# A Minibinder on the Strands of CheX: Substitutions at a β-Rich Interface

## The target and the starting design

The target was the chemotaxis protein CheX from a Desulfobacteraceae bacterium, possibly one domain of it. CheX proteins belong to the signalling machinery that lets bacteria steer their swimming. The binder was a 63-residue minibinder. Every structure and every outcome described here was computed; no binding was measured in the laboratory.

Target sequence: MAQVNMIDLREFIIKSMSEVFDMMLSMSLNVVDESSIIPLNGDKLMGSVSFAGKASGSINIHIGGNFAKTITAKMLGMTTDEIESNEEIHDVIGETSNMVGGSLKSRLCDSGFPCALSIPSVTSGGSFHVESKDWQFHEKILMENNNQFVIVEVFMKAST

Starting binder sequence: MVFYVKNEKEYKKLFDDLKKLDPDLEVLQIIYGKNKKGKFAIPYVAAQTKDGEIIQIYVLDIN

The predicted pose of the binder on its target:
């Protein structure tokens, strides 16, 4: 019988983000320990994937517009000036979010908490508010590559 | 399962209908986006059914 106290969610999130960014984008992400300083203002995107099963919750990846463009360029094998539209950026952020969600799901499944993922949702604009209920675990982690910042936020509860 | 509704009124009606079919329907996440008037409105809801399926609802008219 799997025990929820054996899950190090923060470690799982960091590994999932780092794995995807390293393997798919050739980007090393570093954790920023001063999370009280939030560098993401104004134009930003949020990729979101929900999961449900023995663990249920959501993964929210907040990315500034410039970093999202850098990620898109890397994913598509382009320079940033070759990106034709915001649609391409949304599609790549959705795919990135899906890959991070899949990596986290794999770790949860291996720990005894099988779950299924939603398709990704991408929201853009000046600001967003997320509302969630009755979570056992909440992690919000600031990460960076070359002074470009991403915040990954996970809300989770485990079924007993 | 993904639903698209045109506005918040249709979202509320859809959610009420879904809740009638599954009284244990549990909201996982609500995302409030900023509309054209600068106010936060619901663009997206994810919910879990009693059977562990994920329902996603997009509200198209938040501008």
């Amino acid at each position: 019988m799997a025990q929820v106290n054996m899950i190090d969610l923060r470690e799982f999130i960091i590994k999932s983000m780092s794995e995807v960014f390293d393997m798919m984008l050739s980007m090393s992400l570093n954790v920023v320990d001063e999370s009280s300083i939030i560098p993401l203002n104004g134009d930003k995107l949020m990729g979101s994937v929900s999961f449900a099963g023995k663990a249920s919750g959501s993964i929210n990846i907040h990315i500034g517009g410039n970093f999202a463009k850098t990620i898109t360029a890397k994913m598509l094998g382009m320079t940033t000036d070759e990106i034709e539209s915001n649609e391409e950026i949304h599609d790549v952020i959705g795919e990135t979010s899906n890959m991070v969600g899949g990596s986290l799901k794999s770790r949860l499944c291996d720990s005894g908490f099988p779950c299924a993922l939603s398709i990704p949702s991408v929201t853009s604009g000046g600001s967003f508010h997320v509302e969630s209920k009755d979570w056992q675990f909440h992690e919000k982690i600031l990460m960076e590559n070359n002074n470009q910042f991403v915040i990954v936020e996970v809300f989770m509860k485990a079924s007993t | 399962m993904v639903f698209y509704v045109k506005n918040e009124k249709e979202y509320k009606k859809l959610f009420d209908d879904l809740k009638k079919l599954d009284p244990d329907l549990e909201v996982l996440q609500i995302i409030y986006g900023k509309n054209k008037k600068g106010k936060f409105a619901i663009p997206y809801v994810a919910a879990q059914t009693k059977d562990g399926e994920i329902i996603q609802i997009y509200v198209l008219d938040i501008n």

The binder sat against the target mainly through its β-strands. Strand 2 did much of the work: binder Ile30 and Tyr32 paired main chain to main chain with target Glu131 and His129. Beside them, binder Gln29 hydrogen-bonded to target Ser48, Ser58 and Asn60, and binder Glu26 formed a salt bridge with target Lys157 while lying near the like-charged Asp134. Binder Ile31 rested on target Met46.

The other strands widened the contact. Binder Phe40 covered target Ser127, Phe128 and His129, and binder Tyr44 and Tyr58 both lay on target Ser121. Binder Gln48 reached target Ala52 and Ser56. Binder Ile54 filled a largely apolar patch around target Phe51, Ala52 and Leu117, while binder Gln56 bonded to the main chain of target Ile119. Binder Val2 touched that same isoleucine.

## 1. p.Glu26Asp

This substitution shortened an acidic side chain on binder strand 2 by one carbon and kept its charge. In the parent sequence, Glu26 held a salt bridge with target Lys157, with target Asp134 close by.

The mutant was predicted to be severely damaging, and the parent sequence was kept. The model gave no dependable placement of the binder, so no new contacts can be described. A shorter reach toward the lysine may have contributed, but that is only an inference.

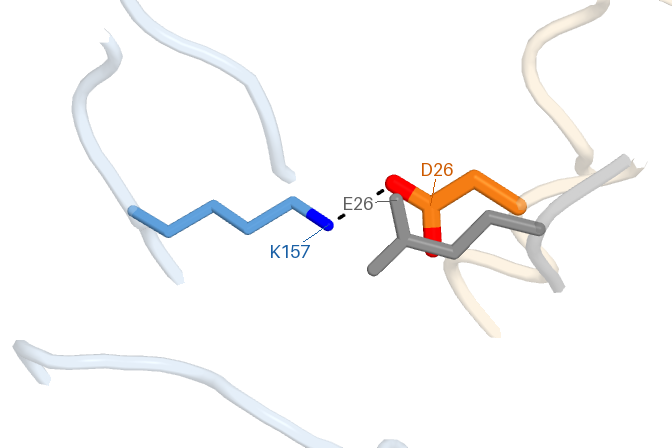
Close-up of p.Glu26Asp with target Lys157; the old side chain is gray, the new one orange and the target's residue blue. In every panel, a dashed line is a polar contact in that particular model; the description keeps to bonds found in a majority of the models.

## 2. p.Lys34Glu

Here a basic residue near the end of binder strand 2 became acidic. Lys34 had made only slight contact with target Ser127.

The mutant came out ahead in the prediction and became the parent sequence. Residue 34 now paired main chain to main chain with target Ser127, and the main chain of binder Leu28 gained a hydrogen bond to target Ser132. These bonds suggest a better-seated strand, but since neither involves the new carboxylate, they don't show why glutamate in particular should help.

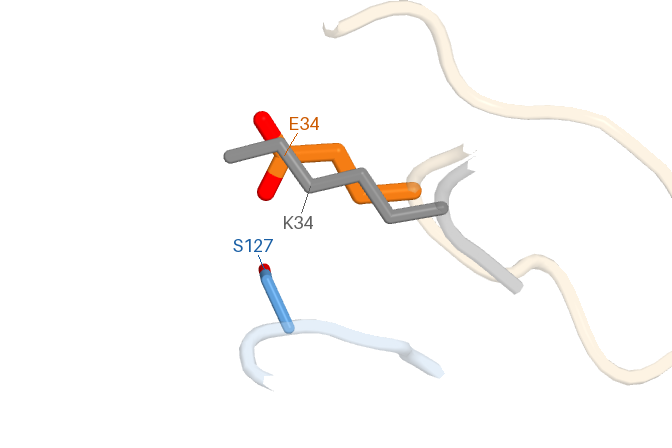
Close-up of p.Lys34Glu with target Ser127.

## 3. p.Glu26Asp, with Glu34 in place

The first substitution was repeated in the new parent sequence. Glu26 still bridged to target Lys157 and still lay near target Asp134.

Predicted affinity was lower, though the drop was smaller than before, and Glu26 stayed. This time the binder was placed clearly, and Asp26 kept both the salt bridge and the unfavorable neighbor. The listed contacts therefore don't explain the loss; a less comfortable reach from the shorter side chain remains a possible reason.

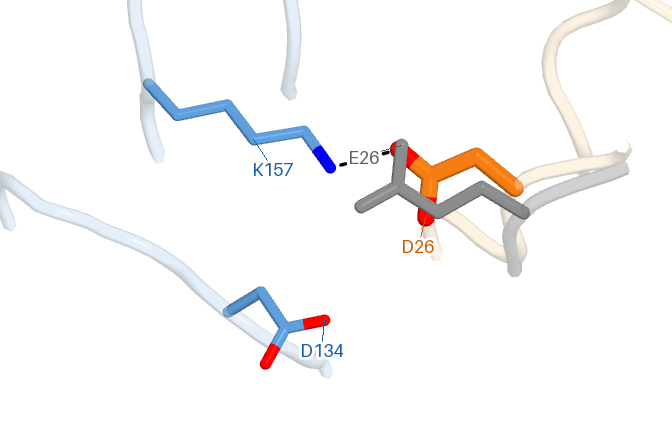
Close-up of p.Glu26Asp in the later parent sequence, with target Asp134 and Lys157.

## 4. p.Gln29Ser and p.Ile30His

This mutant changed two neighbors on binder strand 2. Gln29 had hydrogen-bonded to target Ser48, Ser58 and Asn60 and lain against target Val130. Ile30 paired with target Glu131 through the main chain and also rested on it.

The pair was predicted to be damaging, so neither substitution was carried forward. Ser29 lost the hydrogen bonds and kept only light contact with target Ser50, Ser58, Val130 and Glu131. His30 retained the main-chain pairing but not the packing. Serine is probably too short to replace glutamine's polar reach, although the two effects can't be separated here.

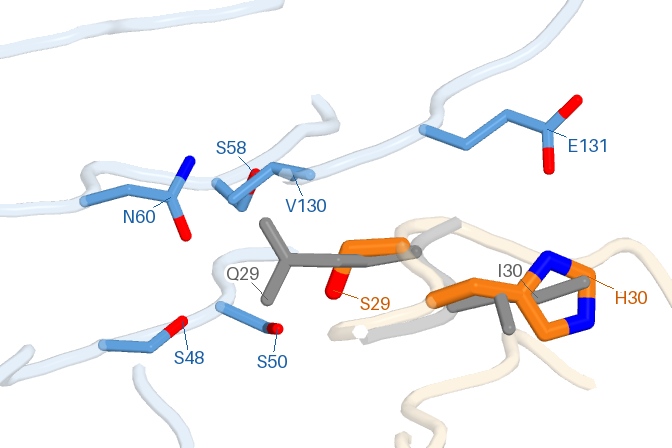
Close-up of p.Gln29Ser and p.Ile30His with target Ser48, Ser50, Ser58, Asn60, Val130 and Glu131.

## 5. p.Gln48Glu

On binder strand 4, a neutral amide was exchanged for a carboxylate of nearly the same size. Gln48 had rested on target Ala52 and hydrogen-bonded to target Ser56.

Predicted affinity was higher, and Glu48 joined the parent sequence. Both contacts survived unchanged, so they don't account for the gain. A negative charge may suit this area because target Lys157 lies in the neighborhood, though no salt bridge to it was modelled in this mutant.

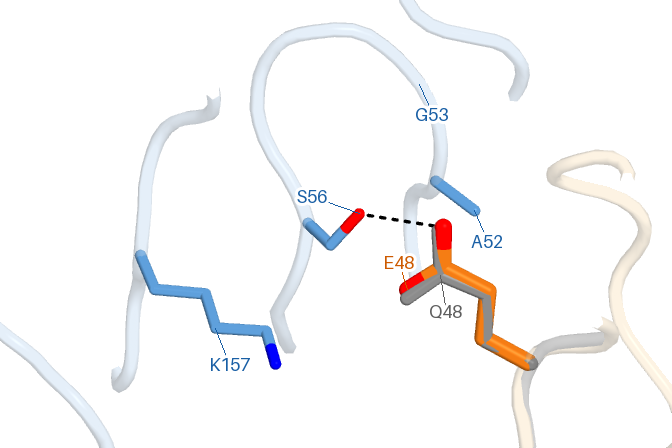
Close-up of p.Gln48Glu with target Ala52, Gly53, Ser56 and Lys157.

## 6. p.Glu26Lys and p.Ile31Tyr

Two strand 2 positions changed together. Glu26 was the partner of target Lys157; Ile31 lay on target Met46.

In the prediction this mutant fell far behind, and the parent sequence was retained. The binder could not be placed reliably, leaving no contacts to compare. Lysine at position 26 would replace an attraction to target Lys157 with a repulsion, which is a plausible cause, but the bulkier Tyr31 may have contributed as well.

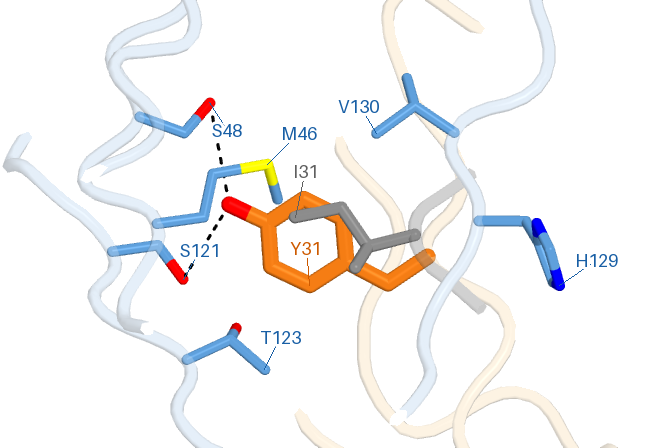
Close-up of p.Ile31Tyr with target Met46, Ser48, Ser121, Thr123, His129 and Val130.

## 7. p.Glu48Arg and p.Ile54Leu

The first substitution reversed the charge at position 48, where glutamate touched target Ala52 and bonded to target Ser56. The second swapped one branched aliphatic residue for another on binder strand 5, where Ile54 covered target Ser50, Phe51, Ala52, Leu117 and Ser118.

The combination was predicted to be strongly damaging and was not kept. Arg48 held on to target Ser56 and added a hydrogen bond to target Ser159, but left Ala52. Leu54 touched the same five residues as before, and binder Tyr58 gained a bond to the main chain of target Pro120. The unfavorable charge near target Lys157 is one likely reason, yet a poorer fit by leucine can't be excluded.

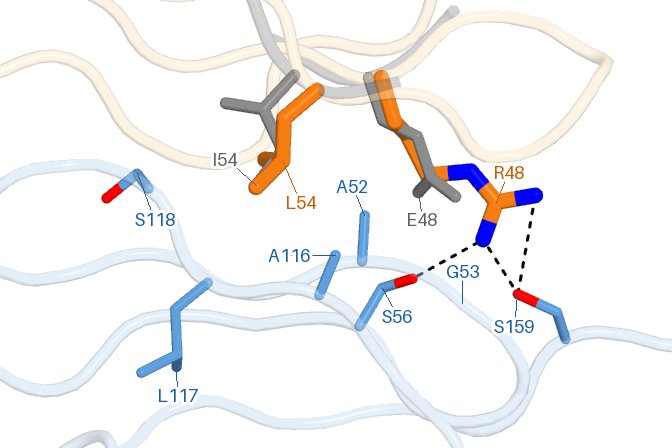
Close-up of p.Ile54Leu and p.Glu48Arg with target Ala52, Gly53, Ser56, Ala116, Leu117, Ser118 and Ser159.

## 8. p.Tyr44Phe

This substitution removed a single hydroxyl group from binder strand 4. Tyr44 had lain against target Ser121.

The mutant came out behind in the prediction, and Tyr44 remained. Phe44 still covered target Ser121, while binder Gln56 exchanged its packing on target Ser118 for a hydrogen bond. The hydroxyl may be useful in these polar surroundings, but no hydrogen bond from it had been modelled, so the contacts leave the loss largely unexplained.

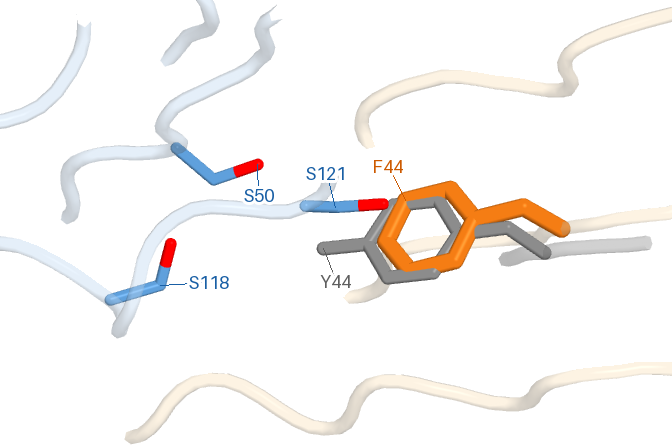
Close-up of p.Tyr44Phe with target Ser50, Ser118 and Ser121.

## 9. p.Ile30Thr

At the center of binder strand 2, an apolar residue gave way to a smaller, polar one. Ile30 was paired with target Glu131 through the main chain, and its side chain rested on that same acidic residue.

This was predicted to be advantageous, and Thr30 entered the parent sequence. The main-chain pairing held, although the side-chain packing was lost. Elsewhere, binder Glu48 formed a salt bridge with target Lys157, and binder Glu26 was no longer close to target Asp134. Threonine's polarity probably suits a charged neighbor better than isoleucine does.

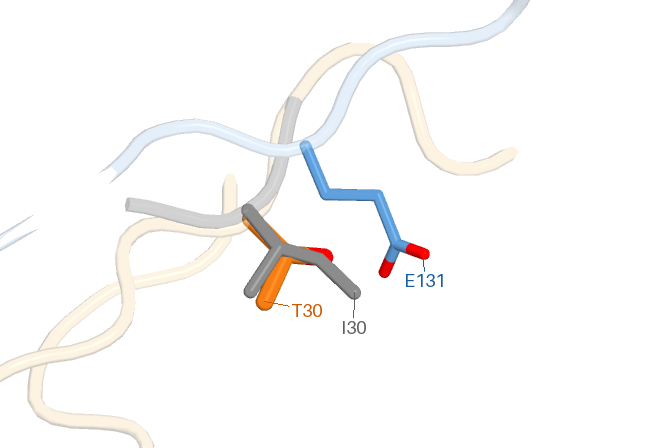
Close-up of p.Ile30Thr with target Glu131.

## 10. p.Phe3Lys

On binder strand 1, a large aromatic residue was replaced by a charged one. Phe3 had no lasting contact with the target.

The substitution was predicted to be tolerated, with affinity about level, and the parent sequence was left as it was. Lys3 made no lasting contact either, which fits a position outside the interface.

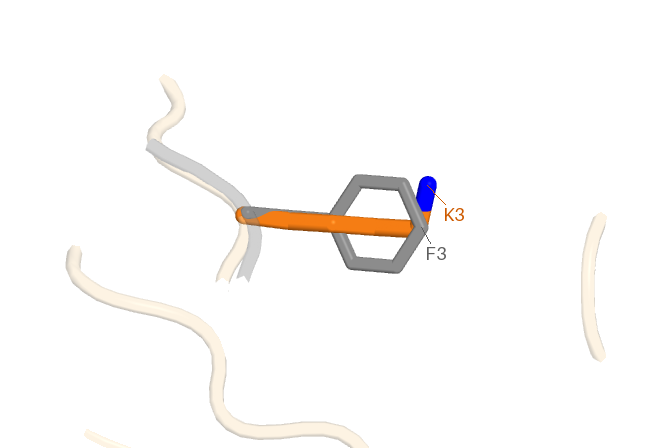
Close-up of p.Phe3Lys, with no target residue near enough to be drawn.

## 11. p.Glu34Ala

This mutant cut Glu34 back to a methyl group. In the parent sequence, Glu34 paired with target Ser127 through the main chain and also lay against it with its side chain.

Predicted affinity was lower, and glutamate was kept. Ala34 preserved the main-chain pairing but lost the side-chain contact, even as binder Leu28 regained its main-chain bond to target Ser132. The glutamate side chain therefore seems to contribute something beyond the strand pairing.

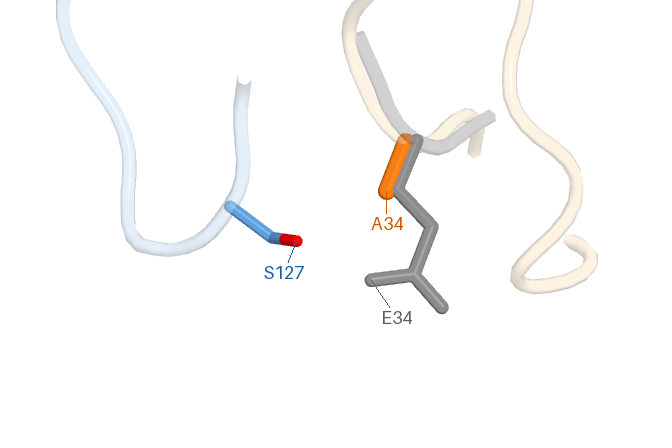
Close-up of p.Glu34Ala with target Ser127.

## 12. p.Tyr11Phe and p.Gly33Gln

One substitution removed a hydroxyl from the binder's helix, where Tyr11 had no lasting target contact. The other gave a side chain to Gly33 on strand 2, which had only brushed target Ser127 and Phe128.

Together they were predicted to be advantageous, and both were carried forward. Gln33 hydrogen-bonded to the main chain of target Ser124 and Gly125 and lay on target Phe128; Phe11 still touched nothing. Binder Leu28 again bonded to target Ser132, whereas the salt bridge from binder Glu48 to target Lys157 disappeared, as did the packing of binder Glu34, and binder Glu26 returned to the vicinity of target Asp134. The new polar contacts of Gln33 are the likelier source of the gain, but Phe11 was not tested alone.

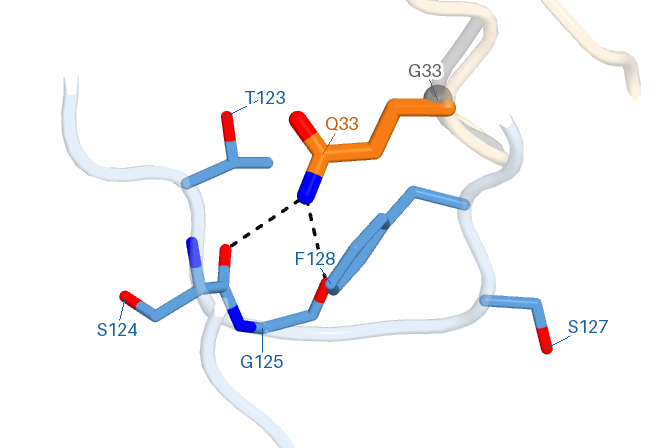
Close-up of p.Gly33Gln with target Thr123, Ser124, Gly125, Ser127 and Phe128.

## 13. p.Ile42Pro and p.Ala46Pro

Two prolines were introduced, one in a binder loop and one in strand 4. Ile42 had no lasting target contact, and Ala46 only grazed target Ser50.

The mutant was predicted to be severely damaging, and the parent sequence stood. Pro46 actually packed more fully on target Ser50, and binder Gln29 and Phe40 gained contacts with target Phe155 and Phe128. Binder Val2, however, left target Ile119, and Leu28 left target Ser56. Proline lacks the amide hydrogen that strands use in pairing, so a disturbed binder fold is a reasonable suspicion, with either proline a possible cause.

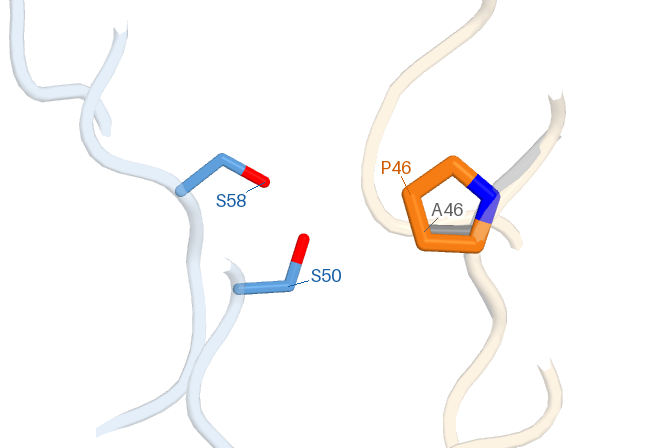
Close-up of p.Ala46Pro with target Ser50 and Ser58.

## 14. p.Phe3Lys and p.Lys20Arg

The strand 1 lysine was tried again, now with a conservative basic exchange in the helix. Neither Phe3 nor Lys20 had lasting contact with the target.

The prediction put this mutant roughly level with the parent sequence, which was retained. Both new residues stayed clear of the target. Binder Tyr58 gained a hydrogen bond to target Ser121, and binder Glu26 moved away from target Asp134, but these shifts brought no clear benefit.

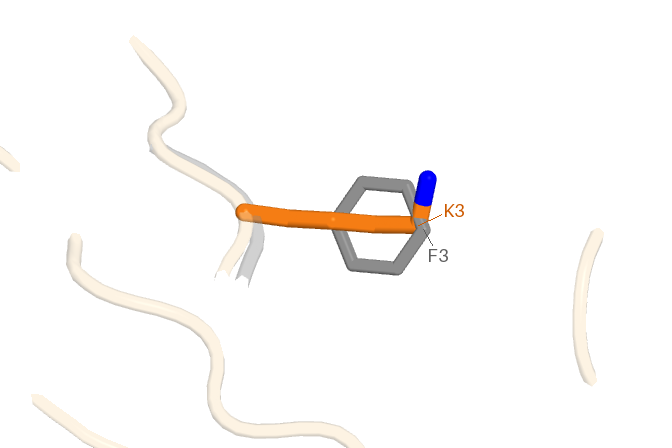
Close-up of p.Phe3Lys in the later parent sequence, with no target residue near enough to be drawn.

## 15. p.Asn63Asp

The binder's last residue, in a loop, exchanged a neutral amide for an acid. Asn63 had no lasting target contact.

No meaningful change in affinity was predicted, and Asn63 was kept. Asp63 also stayed away from the target; the only listed difference was that binder Glu26 was no longer close to target Asp134. A position this remote would be expected to matter little.

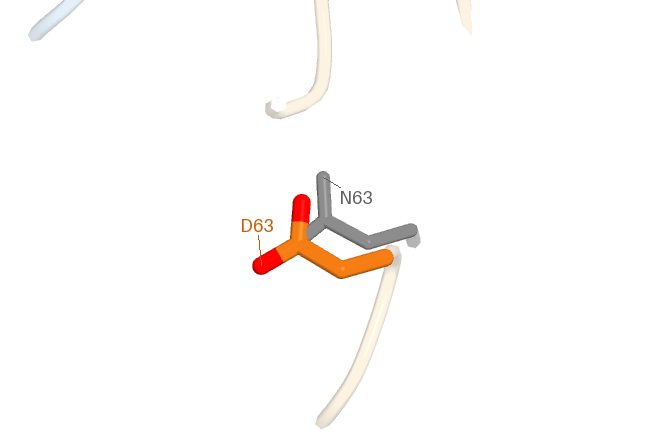
Close-up of p.Asn63Asp, with no target residue near enough to be drawn.

## 16. p.Ala46Gly

This substitution removed one methyl group from binder strand 4. Ala46 had only grazed target Ser50.

Even so, the mutant was predicted to be strongly damaging and was set aside. Gly46 had no lasting contact, and on strand 2 binder Leu28 lost target Ser56 while Ile31 lost target Thr123. Glycine's greater flexibility may have loosened the strand, since the small contact lost at position 46 hardly explains so large an effect.

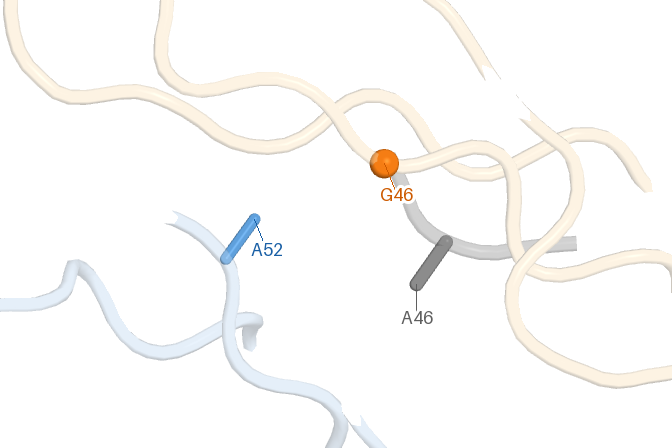
Close-up of p.Ala46Gly with target Ala52, the old binder laid onto the new pose.

## The final design

The best design was the parent sequence established by p.Tyr11Phe and p.Gly33Gln, which also carried p.Ile30Thr, p.Lys34Glu and p.Gln48Glu. Its predicted affinity was far higher than that of the starting design.

Final binder sequence: MVFYVKNEKEFKKLFDDLKKLDPDLEVLQTIYQENKKGKFAIPYVAAETKDGEIIQIYVLDIN

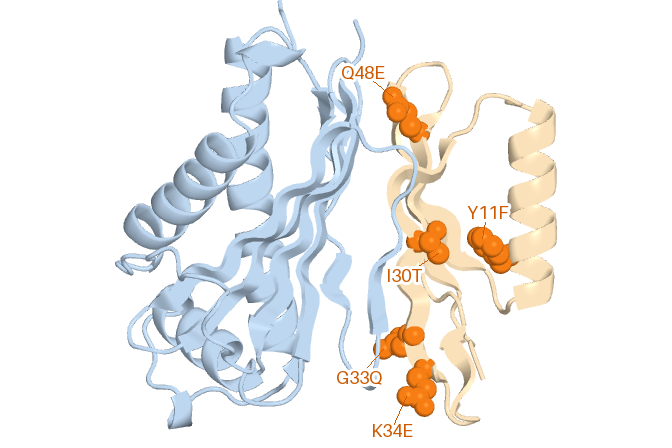
The whole final complex, with the target pale blue, the binder pale orange and the side chains that differ from the start shown as orange spheres.

## What this target wants from a binder

The predictions favor a binder whose strand 2 pairs closely with target residues 127 to 131 and carries mostly polar side chains. Glutamate at position 26 suits target Lys157: aspartate was predicted to be worse in both backgrounds, and lysine failed in a double mutant. Threonine was preferred to isoleucine at position 30, and glutamate to both lysine and alanine at position 34. Glutamine at position 33 is promising for its reach to the main chain of target Ser124 and Gly125, although it arrived with Phe11. Gln29 appears worth keeping for its hydrogen bonds, but its loss was tested only alongside a change at position 30.

On strand 4, the predictions favor glutamate over glutamine at position 48, tyrosine over phenylalanine at 44, and alanine over glycine at 46. Ile54 covers the apolar patch around target Phe51 and Leu117 and is a sensible residue to keep, though leucine was never judged alone.

The choices to avoid are positive charge near target Lys157 and strand 4 residues that may upset the binder's own fold, with the caution that the arginine, lysine and proline mutants each carried a second substitution. Positions 3 and 63, away from the interface, tolerated change without a predicted gain, as did position 20 in the one pair that included it.